Q: How does a nanobody grip a site that mixes exposed aromatic rings, polar strand side chains and a glycine-rich loop carrying an arginine? The target is a YdhG-like domain-containing protein from Actinomycetes.

Target sequence: MAATGLRGPRRREAIVSATQFDTVKEYLDSFPDDVAEVLRQVQDRIRAAAPGADEVISYGIPTMRLEGRNLVHFAGWRHHVSIYPVPDDVSSLEPEIDRYLAGRGTLKLPLSEPMPLELIEKVAHLLVAQNTR

Starting nanobody: EVQLVESGGGLVQAGGSLRLFCAASGFTLSFYNIAWLRQAPGKRREWVALIFGDEMRGYADSVKDRFTISRDNAKNTVSLQMNSLKPEDTAIYFCARIRGNEPSLWGQGTQVTVSS

Folding the sequences together gives this model.
Amino acid sequence: MAATGLRGPRRREAIVSATQFDTVKEYLDSFPDDVAEVLRQVQDRIRAAAPGADEVISYGIPTMRLEGRNLVHFAGWRHHVSIYPVPDDVSSLEPEIDRYLAGRGTLKLPLSEPMPLELIEKVAHLLVAQNTR
Amino acid sequence: EVQLVESGGGLVQAGGSLRLFCAASGFTLSFYNIAWLRQAPGKRREWVALIFGDEMRGYADSVKDRFTISRDNAKNTVSLQMNSLKPEDTAIYFCARIRGNEPSLWGQGTQVTVSS
């Protein structure tokens, strides 16, 4: 990952070389300070929706596990934050969520804009609700 | 109907290369996270590579820098390029669609055998 990817000119698609991290803290600390702060804010909002969730690295990225099952993943990219998965029913979050949907599997949240932390927390609440069925 | 079909497996000498393909019918691959998993004789099925809807890719440590997962949206396929193959890469390789955080659909698998 280029050290200046958030500030330098966007040349072309950057291939993120995933360093294997043992903990979510190590993962977050590997980013530039401004991106790491955004990722911690995302982490905090997911924590708020899922108190008691375990935080692990799964598939190479931060993962919240609830009752032994993966609940949600989040990851930093060069120009965006991703959240996986998208809840099965997001109708209560429309139309705001629509612009962030990347298919059925991903919320793609640009780093060039204020992070929609309230929406992220609502998404996490929906994932908790569908996961406790 | 909805299915995944793996192909491209075979017998290869250590140090060689293979490319596996996973073709989807009945659904759009780019809407889902797609994984390659493998199961060696007498072992548990383990993940190998994952491609997300935003094209982020993850790899198991044992295959990092040797394997590359790719998606071709026009062909509705995912591929796994496997280079510098080792005997321990011998396994049945499966393509899986991930919904939520769990595999929701698997193919039948394709055998890869790496001889020394």

A: It has to cover nonpolar surface while finding partners for the polar groups it takes away from water. All structures and binding effects here are inferred by computation, not observed. Numbering runs sequentially along each chain, with no antibody scheme. Each mutant is compared with the parent, the best design so far.

Q: Is the M56K/R57I/G100E mutant worse at binding than the parent?

A: Yes, it is predicted to be far worse. In the parent, M56 in CDR2 lies against target I61, A75 and W77, while binder R57 has no stable partner and G100 only grazes target P85. Lysine may suit that nonpolar patch poorly, but the mutant has no reliable pose in which to check.

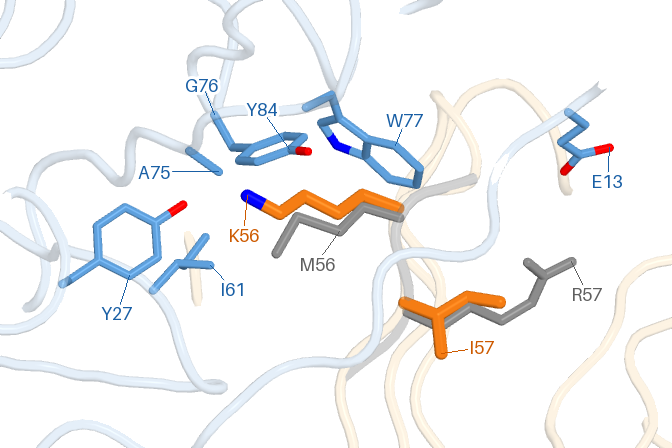
M56K and R57I are overlaid on the parent's pose near target I61, A75 and W77, with old side chains gray, new ones orange and target residues blue. In every panel, a dashed line is a polar contact in that particular model; only those that persist from model to model count as bonds in the text.

Q: Does M56I/Y59S lose affinity for the target?

A: Yes, much of the predicted affinity is lost, and the binder cannot be placed with confidence. Isoleucine branches near the backbone and may fit against target I61 and W77 less readily than flexible methionine. Binder Y59 makes no lasting contact, though its ring could support CDR2.

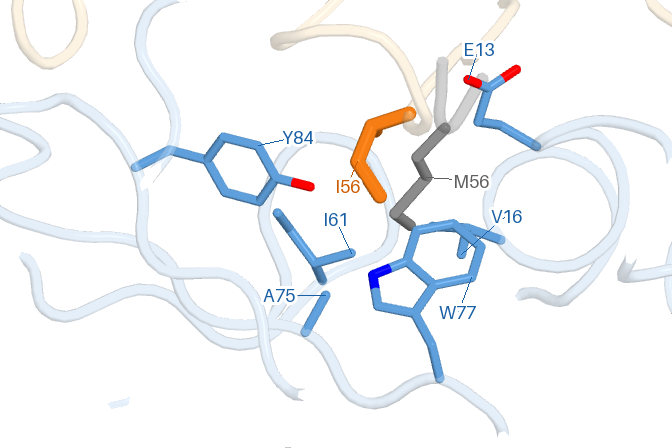
M56I is shown with target I61, A75 and W77.

Q: What is the verdict on L50G/G100R: tighter, looser or the same?

A: Much looser in the prediction, with no dependable pose. Glycine removes the CDR2 side chain that rests on target Y59, and arginine adds bulk and charge to CDR3 near target P85. Either could be responsible.

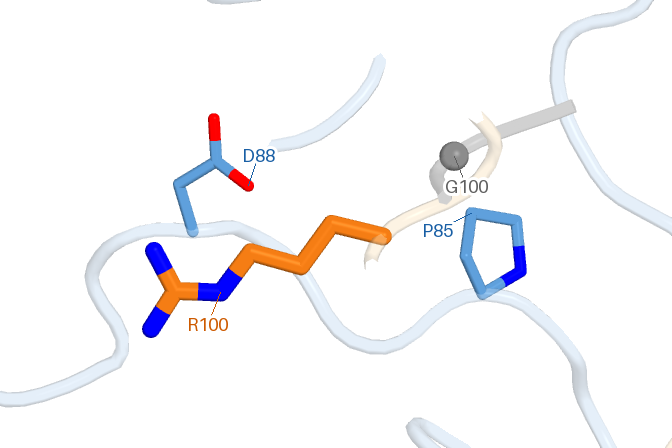
G100R is shown with target P85 and D88.

Q: Suppose F31E/G53T is introduced. What happens to binding?

A: Predicted binding increases greatly, and this mutant becomes the parent. Binder G53 only brushes target T106, whereas threonine hydrogen-bonds to T106 and to the backbone of A102 and T106, and sits against G105. In CDR1, E31 keeps the backbone bond to target R104 but loses the one to G105. A small hydroxyl side chain meeting exposed loop backbone is a plausible source of the gain, though the two changes are not separated.

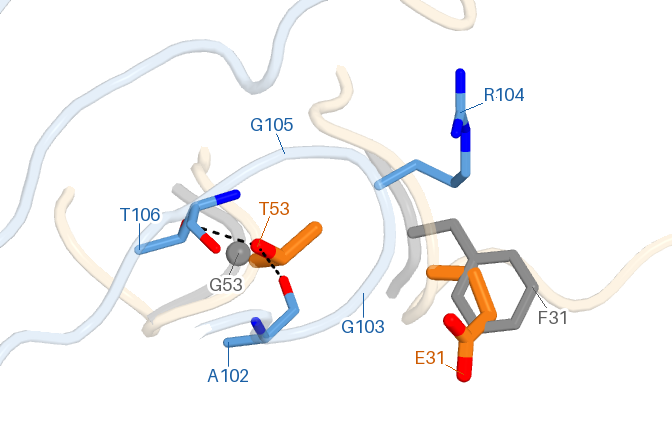
F31E and G53T are shown beside the target loop from A102 to T106.

Q: Does Y59E/N101D bind worse than this parent?

A: Yes, it is computed to be worse. In CDR3, N101 hydrogen-bonds to the backbone of target N70 and L71 and leans on N70 and P85. Aspartate still touches N70 and bonds to target H73, but loses the backbone bonds, perhaps because it lacks asparagine's amide donor. Binder Y32 gains a bond to target R104, and binder position 59 just skims target Y59 either way.

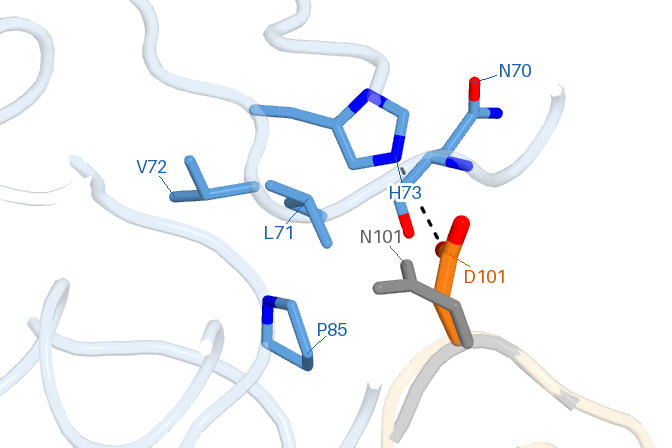
N101D is shown with target N70, L71, H73 and P85.

Q: Is affinity lost with Y32G/L50I/M56I?

A: Yes, modelled affinity drops. Glycine removes the ring lying against target R104. Binder I50 still meets target Y59, but I56 reaches only W77, where methionine also covers I61 and Y84. The binder shifts, its D54 leaves target W77, and its N101 loses the bond to the N70 backbone, so the cost may be spread widely.

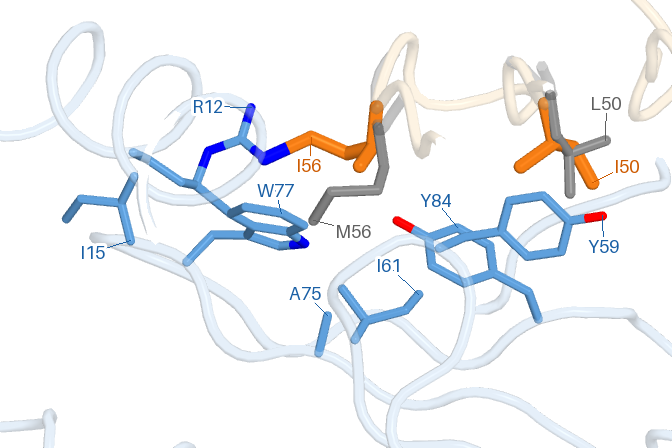
M56I and L50I are shown with target Y59, I61, W77 and Y84.

Q: Tighter, looser or the same for L50N/T53N/Y59N?

A: Far looser, by prediction, and no trustworthy pose emerges. Binder N50 puts a polar amide where leucine meets target Y59, and N53 may be the wrong shape for threonine's bonds to target A102 and T106. Binder Y59 has little direct contact to lose.

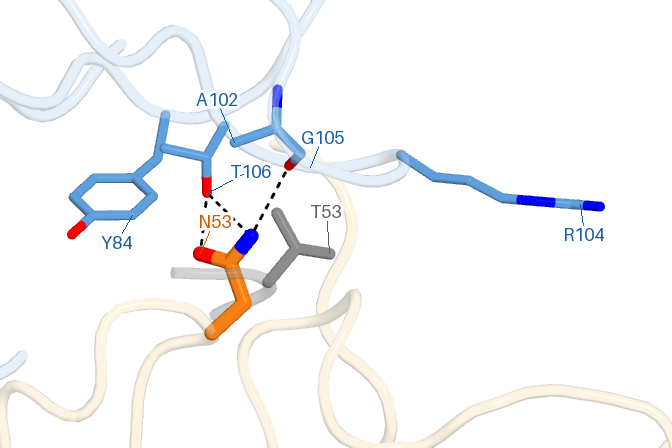
T53N is shown with target A102, G105 and T106.

Q: What happens to binding with E31W/N33I/T53L/M56L?

A: It is expected to fall sharply, with the binder's placement uncertain. In the parent, N33 bonds to the backbone of target G105, and T53 to that of A102 and T106. Isoleucine and leucine side chains cannot make such bonds, which may leave the loop unsatisfied. The bulky tryptophan near target R104 and the reshaped side chain beside I61 and W77 could also contribute.

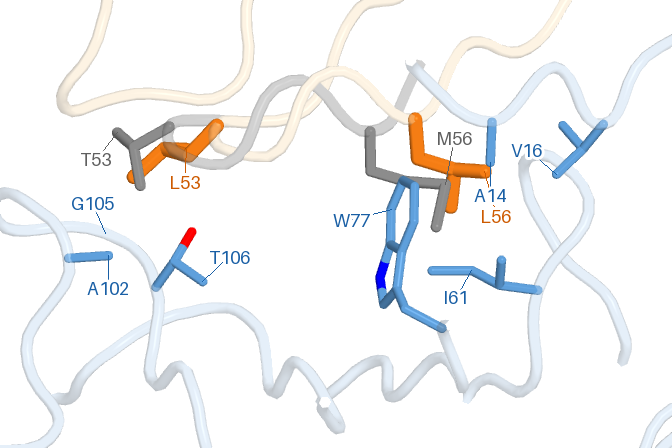
M56L and T53L are shown with target I61, W77, A102 and T106.

Q: Is F52L/M56G/R57K/E102R a worse binder than the parent?

A: No, it is predicted to be better, and it becomes the parent. Binder L52 keeps target Y84 but gives up I61, G56 and K57 hardly reach target W77, and R102 sits near the like charge of target R69. The pose moves, however. Binder Y32 gains a hydrogen bond to target R104, N33 gains one to T106, and T53 settles against A102, while D54 loses its bonds to W77 and Y84. Smaller CDR2 side chains may let the binder seat better on the loop, but no single change can be credited.

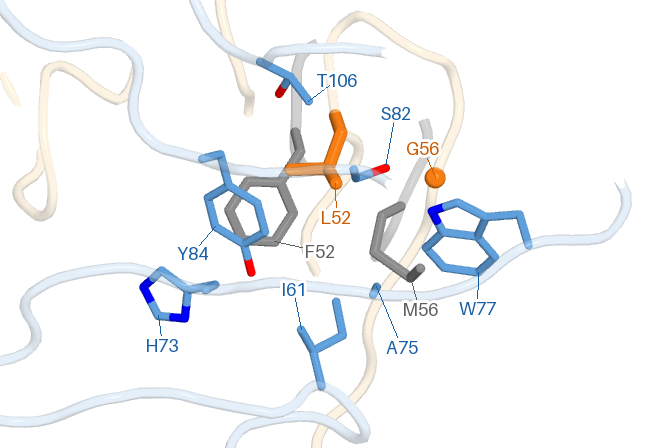
M56G and F52L are shown with target I61, W77 and Y84.

Q: Does the Y32M/G56L/G100S mutant lose affinity?

A: Yes, the computed loss is large. Binder L56 regains target I61 and W77, and S100 bonds to target D88 and Q130. As the pose moves, binder R99 also pairs with D88, and binder K64 meets Q20. But M32 lacks tyrosine's hydrogen bond to target R104, and binder N101 loses its packing against N70 and its bond to the L71 backbone. The new contacts seem to displace more useful ones.

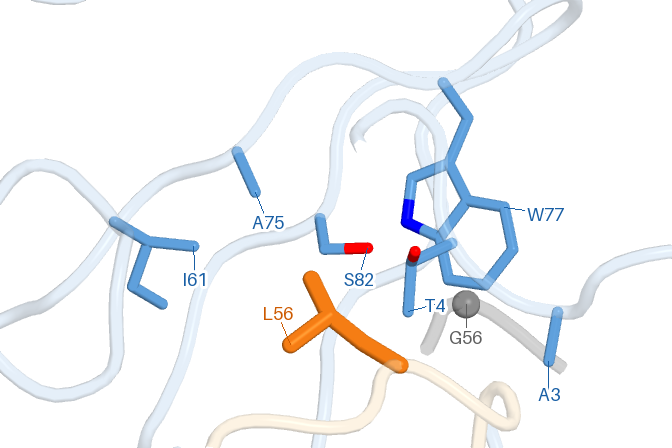
G56L is shown with target I61, A75 and W77.

Q: What is the call on L52I/D54E/K57R/N101M: tighter, looser or the same?

A: Much looser as modelled, without a credible pose. The parent's D54 bonds to target H80 and S82, and glutamate's extra carbon may overshoot them. Methionine cannot replace the bonds from binder N101 to target N70, L71 and H73. The changes beside target Y84 and W77 look milder but cannot be cleared.

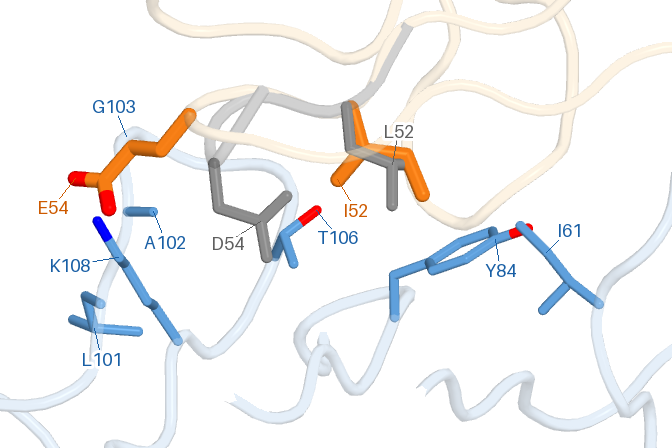
D54E and L52I are overlaid on the parent's pose near target Y84, T106 and K108.

Q: If L50G/T53P/D54K/G58S goes in, what happens to binding?

A: Predicted binding decreases steeply, and no pose is well defined. Glycine removes the leucine that now rests on target Y84, and proline removes the hydroxyl facing the target loop. Lysine reverses the charge at binder position 54, next to target K108, where repulsion is likely. Binder G58 only brushes target Y59 and I61, so serine's role is unclear.

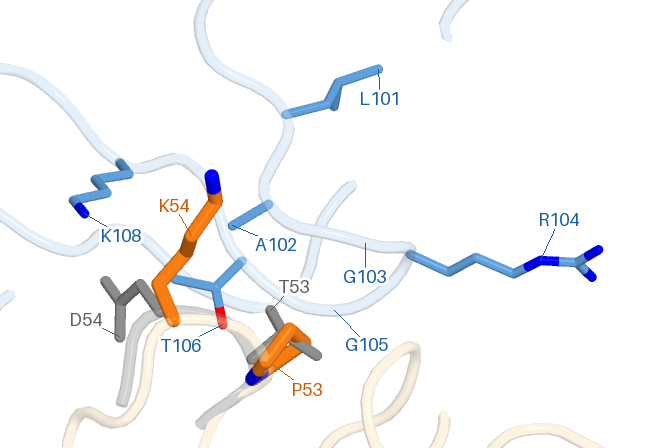
D54K and T53P are overlaid on the parent's pose near target A102, T106 and K108.

Q: Is Y32D/L52I worse at binding than the parent?

A: Yes, far worse in the prediction. Binder D32 forms a salt bridge with target R104, and I52 still meets target Y84, so the contacts do not readily explain such a drop. An exposed ion pair may be worth less than a tyrosine that both covers and hydrogen-bonds the arginine, or isoleucine's branching may disturb CDR2.

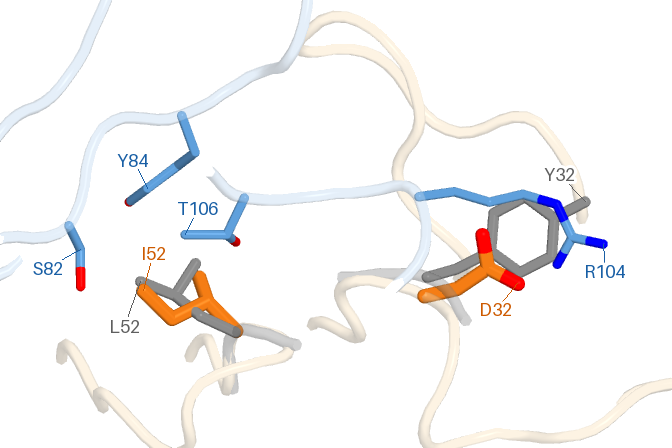
L52I and Y32D are shown with target Y84 and R104.

Q: Does I34M/E55D/S104G give up any affinity?

A: No, it gains predicted affinity, and all three changes are carried forward. None of these binder positions holds a stable target contact before or after. Binder R99 is no longer close to target R104, which may ease repulsion. The effect is presumably indirect, perhaps through the shape of the CDR loops.

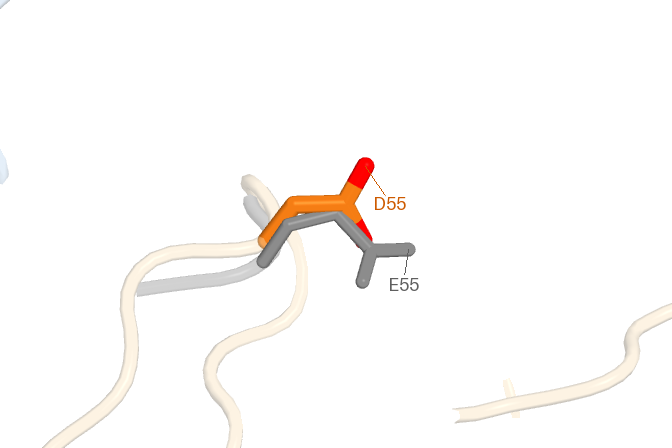
E55D is shown with no target residue close enough to draw.

Q: Is E31F/D54E/N101F tighter, looser or the same?

A: It is expected to be far looser, and its pose is unresolved. The starting design makes the backbone bond to target R104 with F31, so suspicion falls more on the other changes. Glutamate lengthens the side chain fitted to target H80 and S82, and phenylalanine removes the amide that bonds to target N70 and H73.

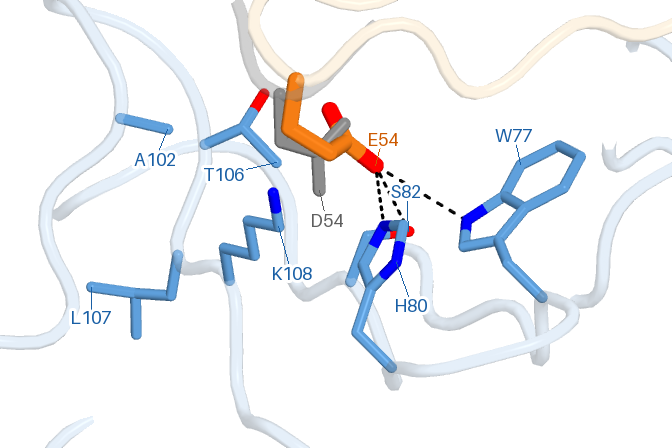
D54E is shown with target H80, S82, T106 and K108.

Q: What happens to binding on introducing L50Y/L52Y/K57M/Y59K?

A: Computed binding decreases greatly, with no convincing placement. Both parent leucines lie against target Y84, and two tyrosines may crowd it. Binder K57 only skims target M1 and W77. Binder Y59 shares a backbone hydrogen bond with target Y59, which lysine could in principle keep.

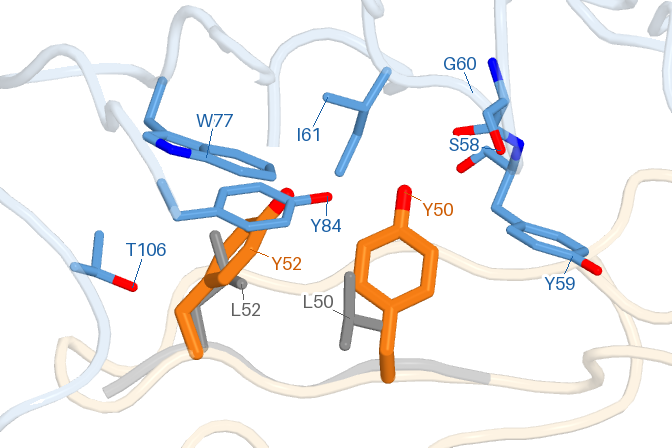
L52Y and L50Y are overlaid on the parent's pose near target Y59, I61 and Y84.

Q: Which design comes out best overall?

A: The one carrying F31E/I34M/F52L/G53T/E55D/M56G/R57K/E102R/S104G. It is predicted to bind far better than the start, with a confidently modelled interface.

Its sequence is: EVQLVESGGGLVQAGGSLRLFCAASGFTLSEYNMAWLRQAPGKRREWVALILTDDGKGYADSVKDRFTISRDNAKNTVSLQMNSLKPEDTAIYFCARIRGNRPGLWGQGTQVTVSS

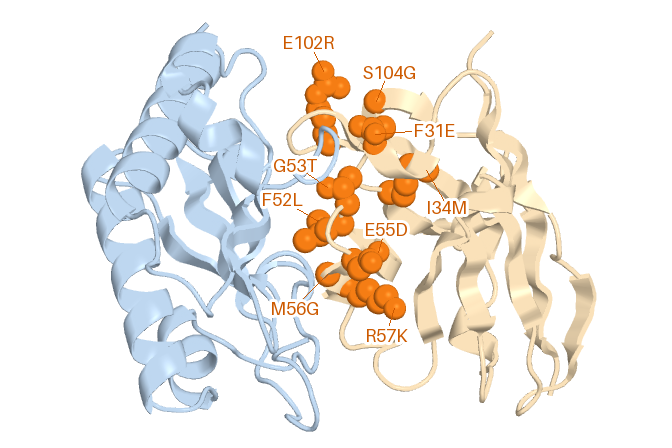
The whole final complex is shown with the target pale blue, the binder pale orange and side chains that differ from the start as orange spheres.

Q: So what does this target want from a binder?

A: The predictions favor compact polar side chains that meet exposed target backbone. Binder N33 and T53 hold the target loop from A102 to T106, helped by the E31 backbone and by Y32 against target R104. A short acid at binder position 54 reaches target H80 and S82, and an amide at 101 engages target N70 and H73. Nonpolar cover comes from binder L50 and L52 on target Y84, and from framework W47 and A60 on target Y59, whose backbone pairs with binder Y59. Glycine suits position 56 in the company of L52.

Because the changes come in groups, the warnings are inferences. The predictions disfavor mutants that make binder positions 33, 53 or 101 nonpolar, lengthen or reverse the acid at 54, remove the ring at 32, or put glycine, asparagine or tyrosine at 50. They also suggest that extra contacts are a poor trade when they pull the binder away from its existing hydrogen bonds.